# Designing an antibody against a putative lumazine-binding protein

The target was a putative lumazine-binding protein from Cellvibrionales, and the sequence used may be just one domain of it.

Target sequence: MAAQKLQHFSDHLEIQSVLNLYASAIDKRQWSQLEQVFTPDAVANFIGIGQFDGRQAITDLISSVLCQCAATQHLLGNYEIQVNGDEAHTTCYLSAMHAGLGDYEGKTLTVWGEYTDKLVRTPEGWRITHRQLDSIFAQGDIGLNA

The binder was an antibody Fv, a pair of heavy-chain and light-chain variable domains.

Starting design: VH: QVQLQESGPGLVKPSETLSLTCTVSGFTVGLNFWHWVRQAPGKGLEWLGVILPNGSTYYNTPFTSRLTISVDTSKNQFSLKLSSVTAADTAVYYCARIPLYFDAHWGQGTLVTVSS VL: EIVLTQSPDFQSVTPKEKVTITCRASQSVQINLHWYQQKPDQSPKLLIKHASTLVSGIPSRFSGSGSGTDFTLTINSLEAEDAATYYCQQSFSVLSTFGQGTKLEIK

Predicted starting complex, target first:
């Protein structure tokens, strides 16, 4: 009873830390940190952009979009975390500011959305196996393309 | 504001390499996804491939052995090479910046005829 | 490969009538489906993106609907200038594809 409650609490904290690590890693352009976020065969579905199979393809997309930006900030909140054994399902909100480069200096694009994630417990900790981003609203234009 | 313009030879002999350049104004060529699309006379649009800012390329399956897309940042251009052409490669070729959120930009297209 | 099948291939239409063009994907493309108009000797022109979002400057008589595998482009009260070929395009896969096209002609 006490050990199960402690494990449940520890799992929630670790899972939230994985979600936060994604945001901080991409904002700091620390691409190797995504090895601590995604399984090698993870799938991501960015609604309106596409589906990307494998951690490398996910990293290629994110780095190729964010290289078009100056500073970015991916802020997460309203976490809902459900743990069932060695699997987890989460949702959280996203507010992502993207500052423009060059001719877009001084301009921003902000995307509000929701992440829906599936995670598994691995020997090295929790990792995302499936990520979906639903864009709720976007405001501004800094010339991003894919 | 943004302009894409295809250029290159309008006539290519069979078995040779088709080579086209897209000159870009209004964007930095190294920071964008760039697409090539073609249209055979009287036929529909056919997507050929894309090059990403990190240099990765993705080609439509029939073209993986013959197609090369590359970027020249010093000239703000990107290019297409299609090797071993036949009459079936006769088409209007378009360069494009395909939409993410707001923008879609196409060149005017250039006809390339493959003939002896 | 994600195959997009449009219907009909060709339609002769009367001005002011409602026109519907369909696009069916061989697998789900979610909302990553876009509609283009192409007039003779012109580049394709984007009308609708993400299944239903009207592009700025496109007349409001154009609309799009659907998600997953079944999509519809609608022209409410057709005008003569709408005589063109219409293409759907999916961007769900990095390997993008187009439908075969639907040609609209005025009666």
């Amino acid at each position: 009873m006490a050990a199960q409650k402690l494990q449940h609490f520890s799992d929630h904290l670790e899972i939230q830390s994985v979600l936060n690590l994604y945001a901080s890693a991409i904002d700091k352009r620390q691409w190797s940190q995504l090895e601590q976020v995604f399984t090698p065969d993870a799938v991501a579905n960015f609604i309106g952009i596409g589906q990307f199979d494998g951690r490398q393809a996910i990293t290629d997309l994110i780095s190729s979009v964010l290289c078009q930006c100056a500073a970015t900030q991916h802020l997460l909140g309203n976490y809902e975390i459900q743990v069932n054994g060695d699997e987890a399902h989460t949702t959280c909100y996203l507010s992502a500011m993207h500052a423009g480069l060059g001719d877009y200096e001084g301009k921003t694009l902000t995307v509000w959305g929701e992440y829906t994630d599936k995670l598994v417990r691995t020997p090295e900790g929790w990792r995302i196996t499936h990520r979906q981003l639903d864009s709720i609203f976007a405001q501004g234009d800094i010339g991003l393309n894919a | 504001q943004v302009q894409l313009q295809e250029s290159g030879p309008g006539l290519v002999k069979p078995s040779e390499t088709l080579s086209l350049t897209c000159t870009v104004s209004g964007f930095t060529v190294g920071l964008n996804f760039w697409h090539w699309v073609r249209q055979a006379p009287g036929k529909g649009l056919e997507w050929l491939g894309v090059i990403l800012p990190n240099g990765s390329t993705y080609y439509n399956t029939p073209f993986t052995s013959r197609l090369t897309i590359s970027v020249d940042t010093s000239k703000n251009q990107f290019s297409l090479k299609l090797s071993s052409v036949t009459a079936a490669d006769t088409a209007v070729y378009y360069c494009a910046r395909i939409p993410l959120y707001f923008d879609a930009h196409w060149g005017q297209g250039t006809l390339v005829t493959v003939s002896s | 490969e994600i195959v997009l099948t449009q219907s009909p291939d060709f339609q002769s239409v009367t001005p002011k009538e409602k026109v519907t063009i369909t696009c069916r994907a061989s697998q789900s493309v979610q909302i990553n489906l876009h509609w283009y108009q192409q007039k003779p000797d012109q580049s394709p022109k984007l009308l609708i993106k993400h299944a239903s979002t009207l592009v700025s400057g496109i007349p409001s008589r154009f609309s799009g609907s659907g998600s997953g595998t079944d999509f519809t482009l609608t022209i409410n009260s057709l005008e003569a200038e709408d005589a063109a070929t219409y293409y759907c395009q999916q961007s769900f896969s990095v390997l993008s594809t187009f439908g075969q096209g639907t040609k609209l002609e005025i009666k």

The site on the target combined a strand-and-loop stretch from Asn45 to Phe52, a helical face from Gln56 to Gln68, and the tail from Gly143 to Ala146. Numbering runs sequentially along each chain, not by an antibody scheme. The structures and binding outcomes here were all computed, with no experimental measurements behind them.

Design 1. Following light-chain Gln30Ser, the antibody was predicted to bind more weakly than the starting design. In CDR-L1, the glutamine had hydrogen-bonded to target Asn45, whereas serine only grazed target Ile47. Serine can also form hydrogen bonds, but it was probably too short to reach the same partner. The substitution was dropped.

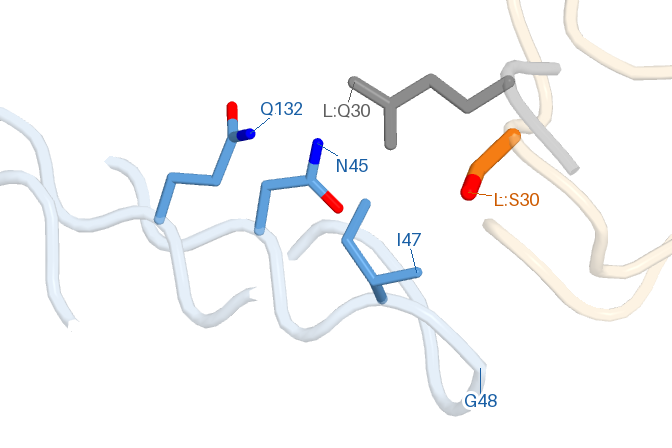
Light-chain Gln30Ser, with the old side chain in gray, the new one in orange, and target Asn45, Ile47, Gly48 and Gln132 in blue. Dashes in these pictures mark polar contacts in a single prediction; the description keeps to bonds found in a majority of the models.

Design 2. Heavy-chain Leu100Ile seemed to leave predicted affinity about where it was. This CDR-H3 leucine had rested against target Ile49, Leu144, Asn145 and Ala146, of which isoleucine kept Ile49 and Ala146. Elsewhere, heavy-chain Asn54 gained a hydrogen bond to target Ser63, while light-chain Asn32 lost its bond to the target Gly48 backbone. Gains and losses may have balanced, and the starting design stayed.

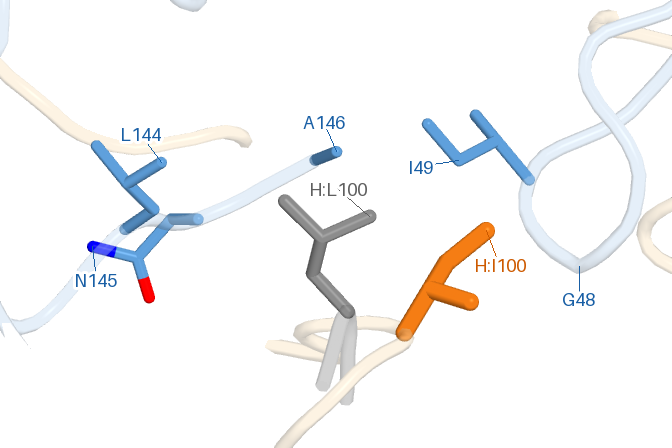
Heavy-chain Leu100Ile beside target Ile49, Leu144, Asn145 and Ala146.

Design 3. Predicted binding after light-chain Gln30Ile deteriorated. Isoleucine settled against target Ile47, but its hydrocarbon side chain could not replace the hydrogen bond to target Asn45. A greasy contact was apparently a poor exchange for the polar one, so glutamine remained.

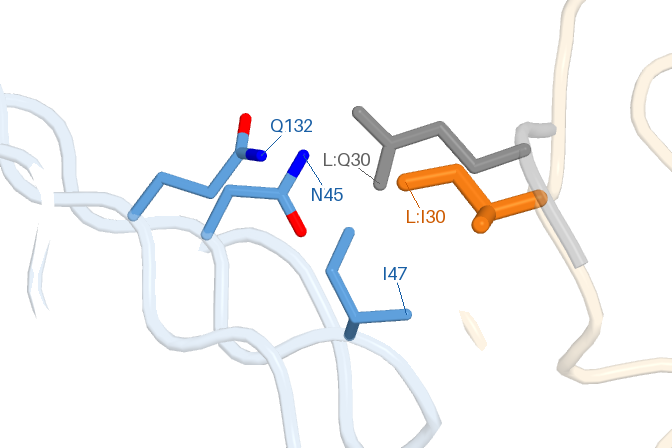
Light-chain Gln30Ile with target Asn45, Ile47 and Gln132.

Design 4. With light-chain Asn32Glu, the antibody was predicted to bind more strongly. The CDR-L1 asparagine had touched target Gly48 and hydrogen-bonded to its backbone. Glutamate bonded to the backbone of both Gly48 and Ile49 and extended its contact to Gly50, although light-chain Ile31 lost contact with target Ile47. A longer side chain able to accept hydrogen bonds may have suited this glycine-rich loop, where the backbone is accessible. This became the best design so far.

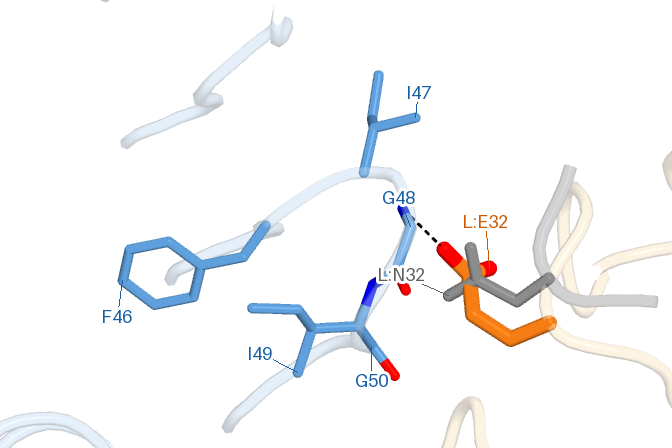
Light-chain Asn32Glu alongside target Phe46 through Gly50.

Design 5. Heavy-chain Asn32Thr appeared to leave modelled affinity far lower. The CDR-H1 asparagine had lain against target Asn145 and hydrogen-bonded to it, while threonine merely brushed target Ala146. Neighbouring heavy-chain Phe33 also lost its contact and backbone hydrogen bond with Asn145. The shorter, branched side chain probably loosened the loop's hold on the target's tail, and it was discarded.

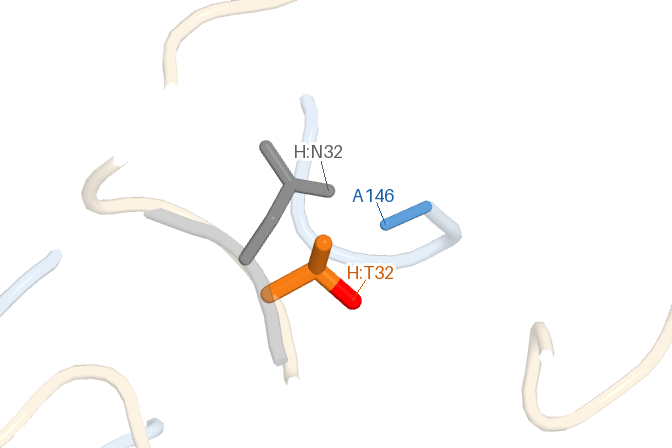
Heavy-chain Asn32Thr near target Ala146, with the old binder laid onto the new pose.

Design 6. Computed binding weakened after heavy-chain Leu100Trp and light-chain Phe92Asn were made together. Tryptophan kept the leucine's contacts with target Ile49 and Ala146 and added Val65 and Asn145. In CDR-L3, asparagine preserved the backbone-to-backbone hydrogen bond with target Gln51 but lost the packing that phenylalanine had supplied. Light-chain His50 also lost its bond to the target Gly48 backbone. Neither substitution could be blamed alone, and neither was kept.

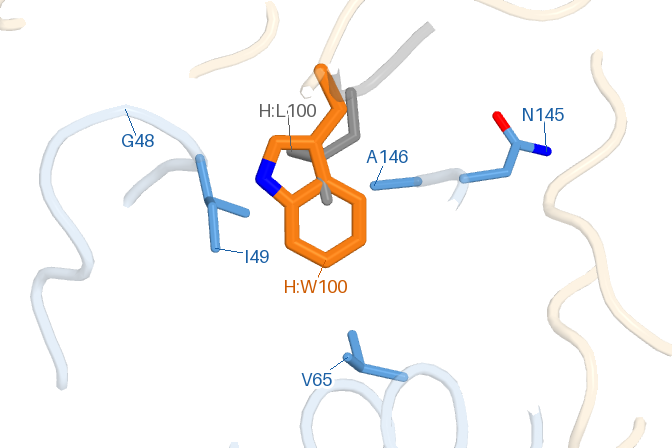
Heavy-chain Leu100Trp among target Ile49, Val65, Asn145 and Ala146.

Design 7. Following heavy-chain Leu52Phe, the antibody was expected to bind more strongly. In CDR-H2, leucine had touched Asp60 and Ser64 on the target helix. Phenylalanine kept these and also reached target Phe52 and Leu61, nonpolar partners well suited to an aromatic ring. That broader packing seemingly outweighed the loss of contacts with target Cys67 and of the backbone bond from heavy-chain Phe33 to target Asn145. The substitution was carried forward.

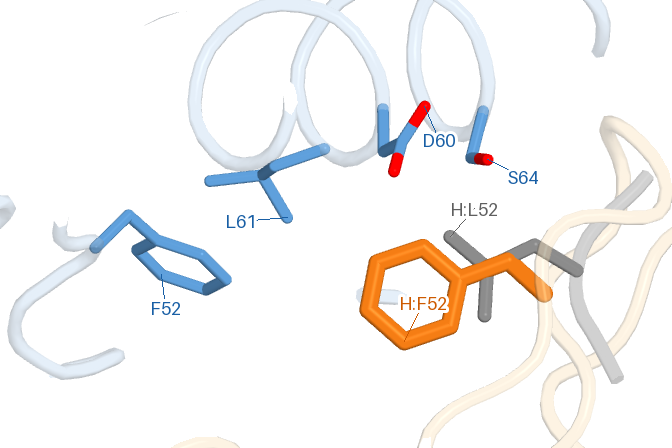
Heavy-chain Leu52Phe with target Phe52, Asp60, Leu61 and Ser64.

Design 8. Heavy-chain Tyr58Asn seemed to leave predicted affinity far below that of the best design so far. The CDR-H2 tyrosine had hydrogen-bonded to target Asp60. The variant could not be placed reliably on the target, so its contacts were unknown, though asparagine plausibly lacked the reach for that bond. Tyrosine stayed.

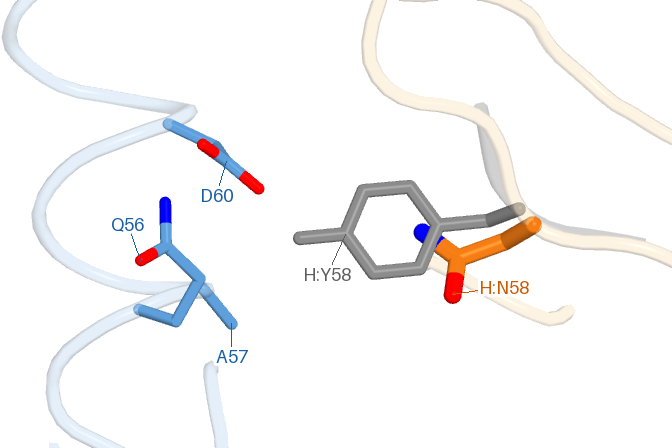
Heavy-chain Tyr58Asn laid onto the earlier design's pose, with target Gln56, Ala57 and Asp60.

Design 9. Modelled binding after light-chain Ser91Met deteriorated. At this CDR-L3 position, serine and methionine alike only skimmed target Ile49 and Gly50. Light-chain Glu32 lost contact with target Gly50, while heavy-chain Leu31 regained target Cys67. The extra bulk may have disturbed its neighbours, but the contacts gave no clear explanation. Serine was retained.

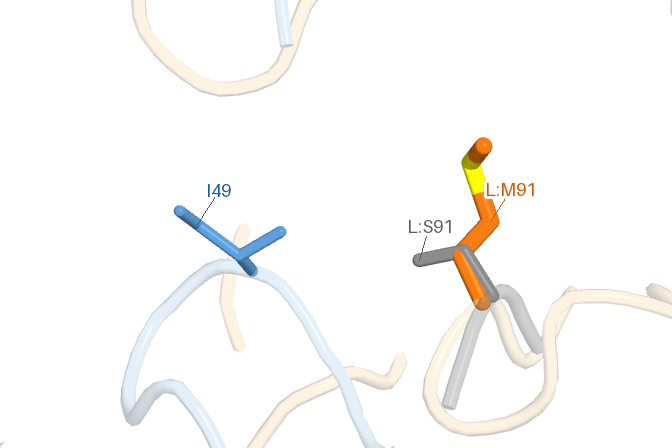
Light-chain Ser91Met near target Ile49.

Design 10. With heavy-chain Phe52Gly and light-chain Gln30Thr, the antibody was predicted to bind far more weakly. The pair removed both the ring that had lain against target Phe52 and the helix, and the amide that had bonded to target Asn45. No trustworthy model of the complex emerged. Glycine would probably leave a gap where the ring had been, but the effects could not be separated. Both substitutions were dropped.

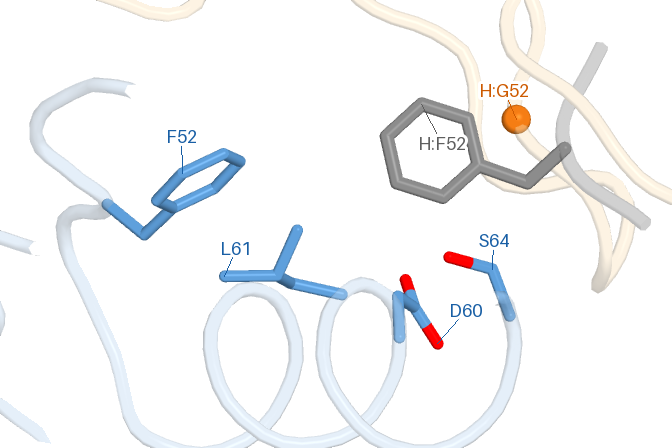
Heavy-chain Phe52Gly with target Phe52, Asp60, Leu61 and Ser64.

Design 11. Heavy-chain Pro99Thr together with light-chain Ile31Glu appeared to leave computed affinity higher. The CDR-H3 proline had made no lasting contact, whereas threonine, with its hydroxyl group, hydrogen-bonded to target Asn145. Heavy-chain Asn32 meanwhile lost its own bond to that residue. In CDR-L1, isoleucine had grazed target Gly48, and glutamate found no steady partner. The new bond was a tempting explanation, but neither substitution was tested alone. Both entered the best design so far.

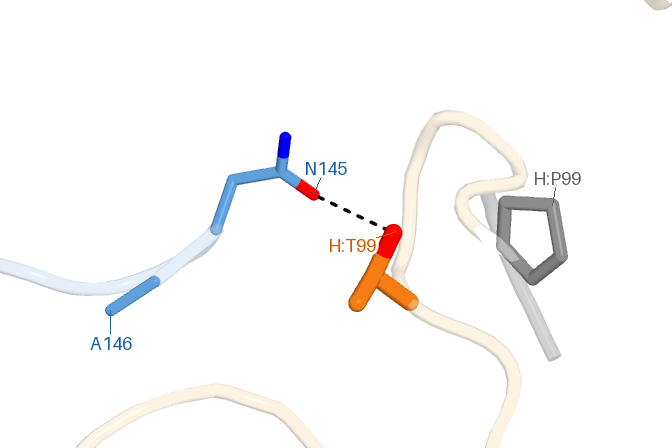
Heavy-chain Pro99Thr beside target Asn145 and Ala146.

Design 12. Predicted binding after heavy-chain Tyr101Ser and light-chain Glu32Asn remained comparable. In CDR-H3, tyrosine's packing against target Gly48 and Ile49 gave way to a hydrogen bond from serine to the target Ala146 backbone. Asparagine only brushed the loop on which glutamate had rested, but light-chain His50 bonded to the target Gly48 backbone. Polar gains may have offset the lost packing. Neither substitution was adopted.

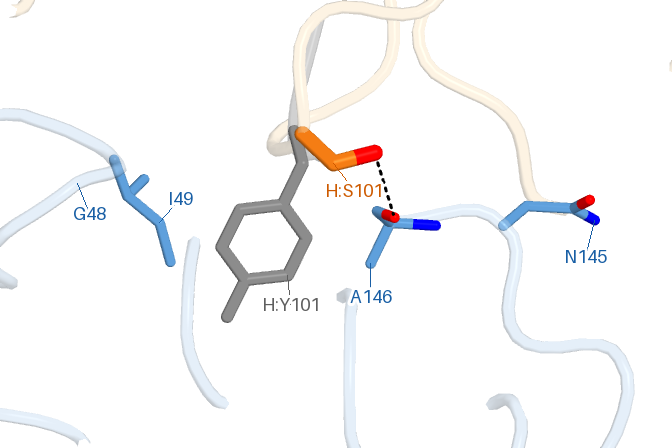
Heavy-chain Tyr101Ser with target Gly48, Ile49, Asn145 and Ala146.

Design 13. Following heavy-chain Tyr58Met and light-chain Glu32Tyr, the antibody was expected to bind more weakly. Methionine gave up the packing against target Ala57 and Asp60 and the hydrogen bond to Asp60. The new light-chain tyrosine lay along target Gly48 to Gly50 and bonded to the Gly48 backbone. In light of design 8, losing heavy-chain Tyr58 was the likelier cause. The pair was set aside.

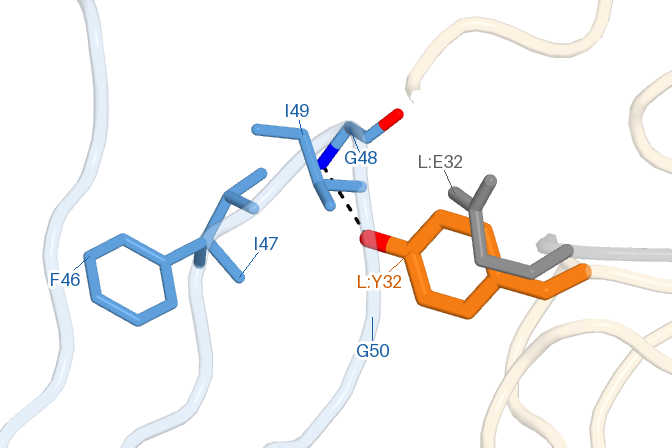
Light-chain Glu32Tyr alongside target Phe46 through Gly50.

Design 14. Light-chain Glu32Asn on its own seemed to leave modelled affinity about where it was. Packing against target Gly48 and Ile49 faded to a light touch. By this stage, glutamate no longer showed the backbone hydrogen bonds of design 4, which may explain why undoing an earlier gain cost so little. A residue's value can shift as the interface around it changes. Glutamate stayed in place.

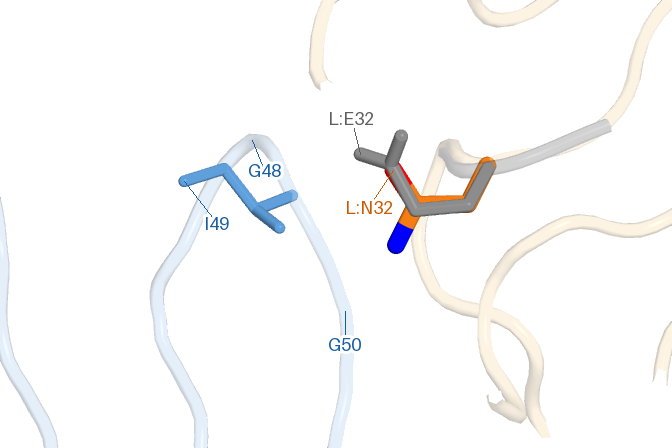
Light-chain Glu32Asn near target Gly48, Ile49 and Gly50.

Design 15. Computed binding after heavy-chain Phe52Arg deteriorated sharply. The ring had pressed against target Phe52, Asp60 and Leu61, while arginine made only glancing contacts and showed no salt bridge to Asp60. A flexible, charged side chain was apparently a poor match for this partly nonpolar patch, even with an opposite charge nearby. Phenylalanine was kept.

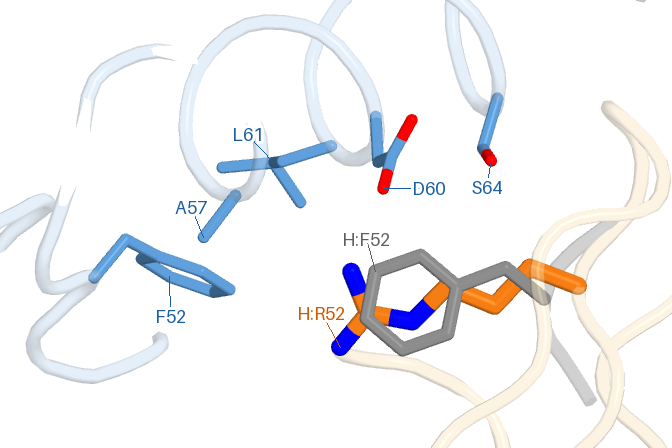
Heavy-chain Phe52Arg among target Phe52, Ala57, Asp60, Leu61 and Ser64.

Design 16. With heavy-chain Tyr101Ser and light-chain Gln30Gly, the antibody was predicted to bind about as strongly as before. Serine again traded packing against target Gly48 and Ile49 for a bond to the Ala146 backbone, and glycine lost the bond to target Asn45. Given designs 1 and 3, the contacts did not explain this tolerance. The serine may have compensated, or the Asn45 bond may have mattered less by now. Neither substitution was retained.

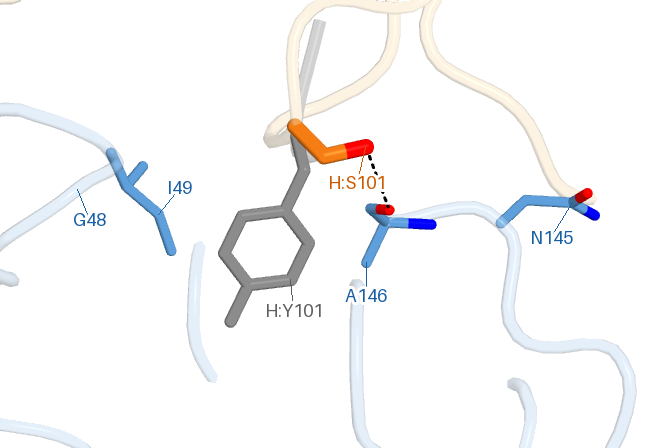
Heavy-chain Tyr101Ser beside target Gly48, Ile49, Asn145 and Ala146.

The best design overall was design 11, carrying heavy-chain Leu52Phe and Pro99Thr with light-chain Ile31Glu and Asn32Glu. Its predicted binding was far better than that of the starting design, and its interface was modelled with confidence.

Final design: VH: QVQLQESGPGLVKPSETLSLTCTVSGFTVGLNFWHWVRQAPGKGLEWLGVIFPNGSTYYNTPFTSRLTISVDTSKNQFSLKLSSVTAADTAVYYCARITLYFDAHWGQGTLVTVSS VL: EIVLTQSPDFQSVTPKEKVTITCRASQSVQEELHWYQQKPDQSPKLLIKHASTLVSGIPSRFSGSGSGTDFTLTINSLEAEDAATYYCQQSFSVLSTFGQGTKLEIK

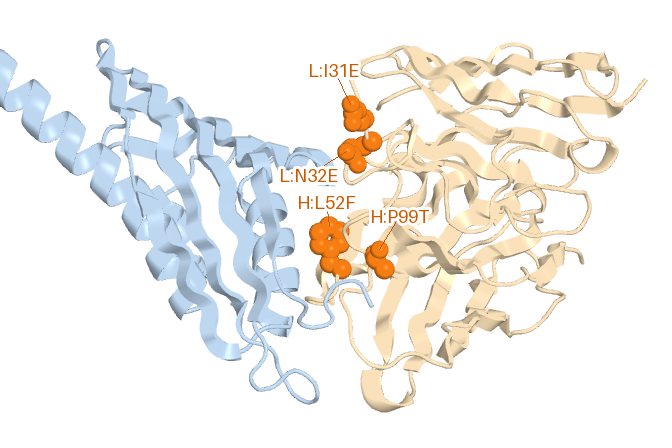
The whole final complex, with the target in pale blue, the binder in pale orange, and side chains that differ from the start as orange spheres.

On the target helix, the predictions favored aromatic residues in CDR-H2. Heavy-chain position 52 did best with phenylalanine against target Phe52, Asp60 and Leu61, and heavy-chain position 58 with a tyrosine reaching Asp60. Heavy-chain Asn54 and Ser56 also hydrogen-bonded to that aspartate, though they were never varied.

At the target's tail, the predictions favored a polar partner for Asn145, supplied first by heavy-chain Asn32 and finally by heavy-chain Thr99. In the final model, heavy-chain Gly30 and Leu31 also paired with the backbone of target Gly143 and Leu144.

The target's strand-and-loop stretch was covered by heavy-chain Leu100 and Tyr101 and light-chain Gln30, Glu32, Phe92 and Val94, and here the predictions allowed more latitude. Heavy-chain position 100 accepted either leucine or isoleucine, and position 101 tolerated serine in paired substitutions. Light-chain position 32 ultimately accepted glutamate or asparagine, while glutamine was the safest choice at light-chain position 30 without being indispensable.

The predictions argued most strongly against arginine at heavy-chain position 52, asparagine at heavy-chain position 58 and threonine at heavy-chain position 32. Glycine at heavy-chain position 52 was also suspect, though tested only in a pair. Added bulk was no general remedy either: methionine at light-chain position 91 lowered predicted affinity, as did heavy-chain Trp100 combined with light-chain Asn92.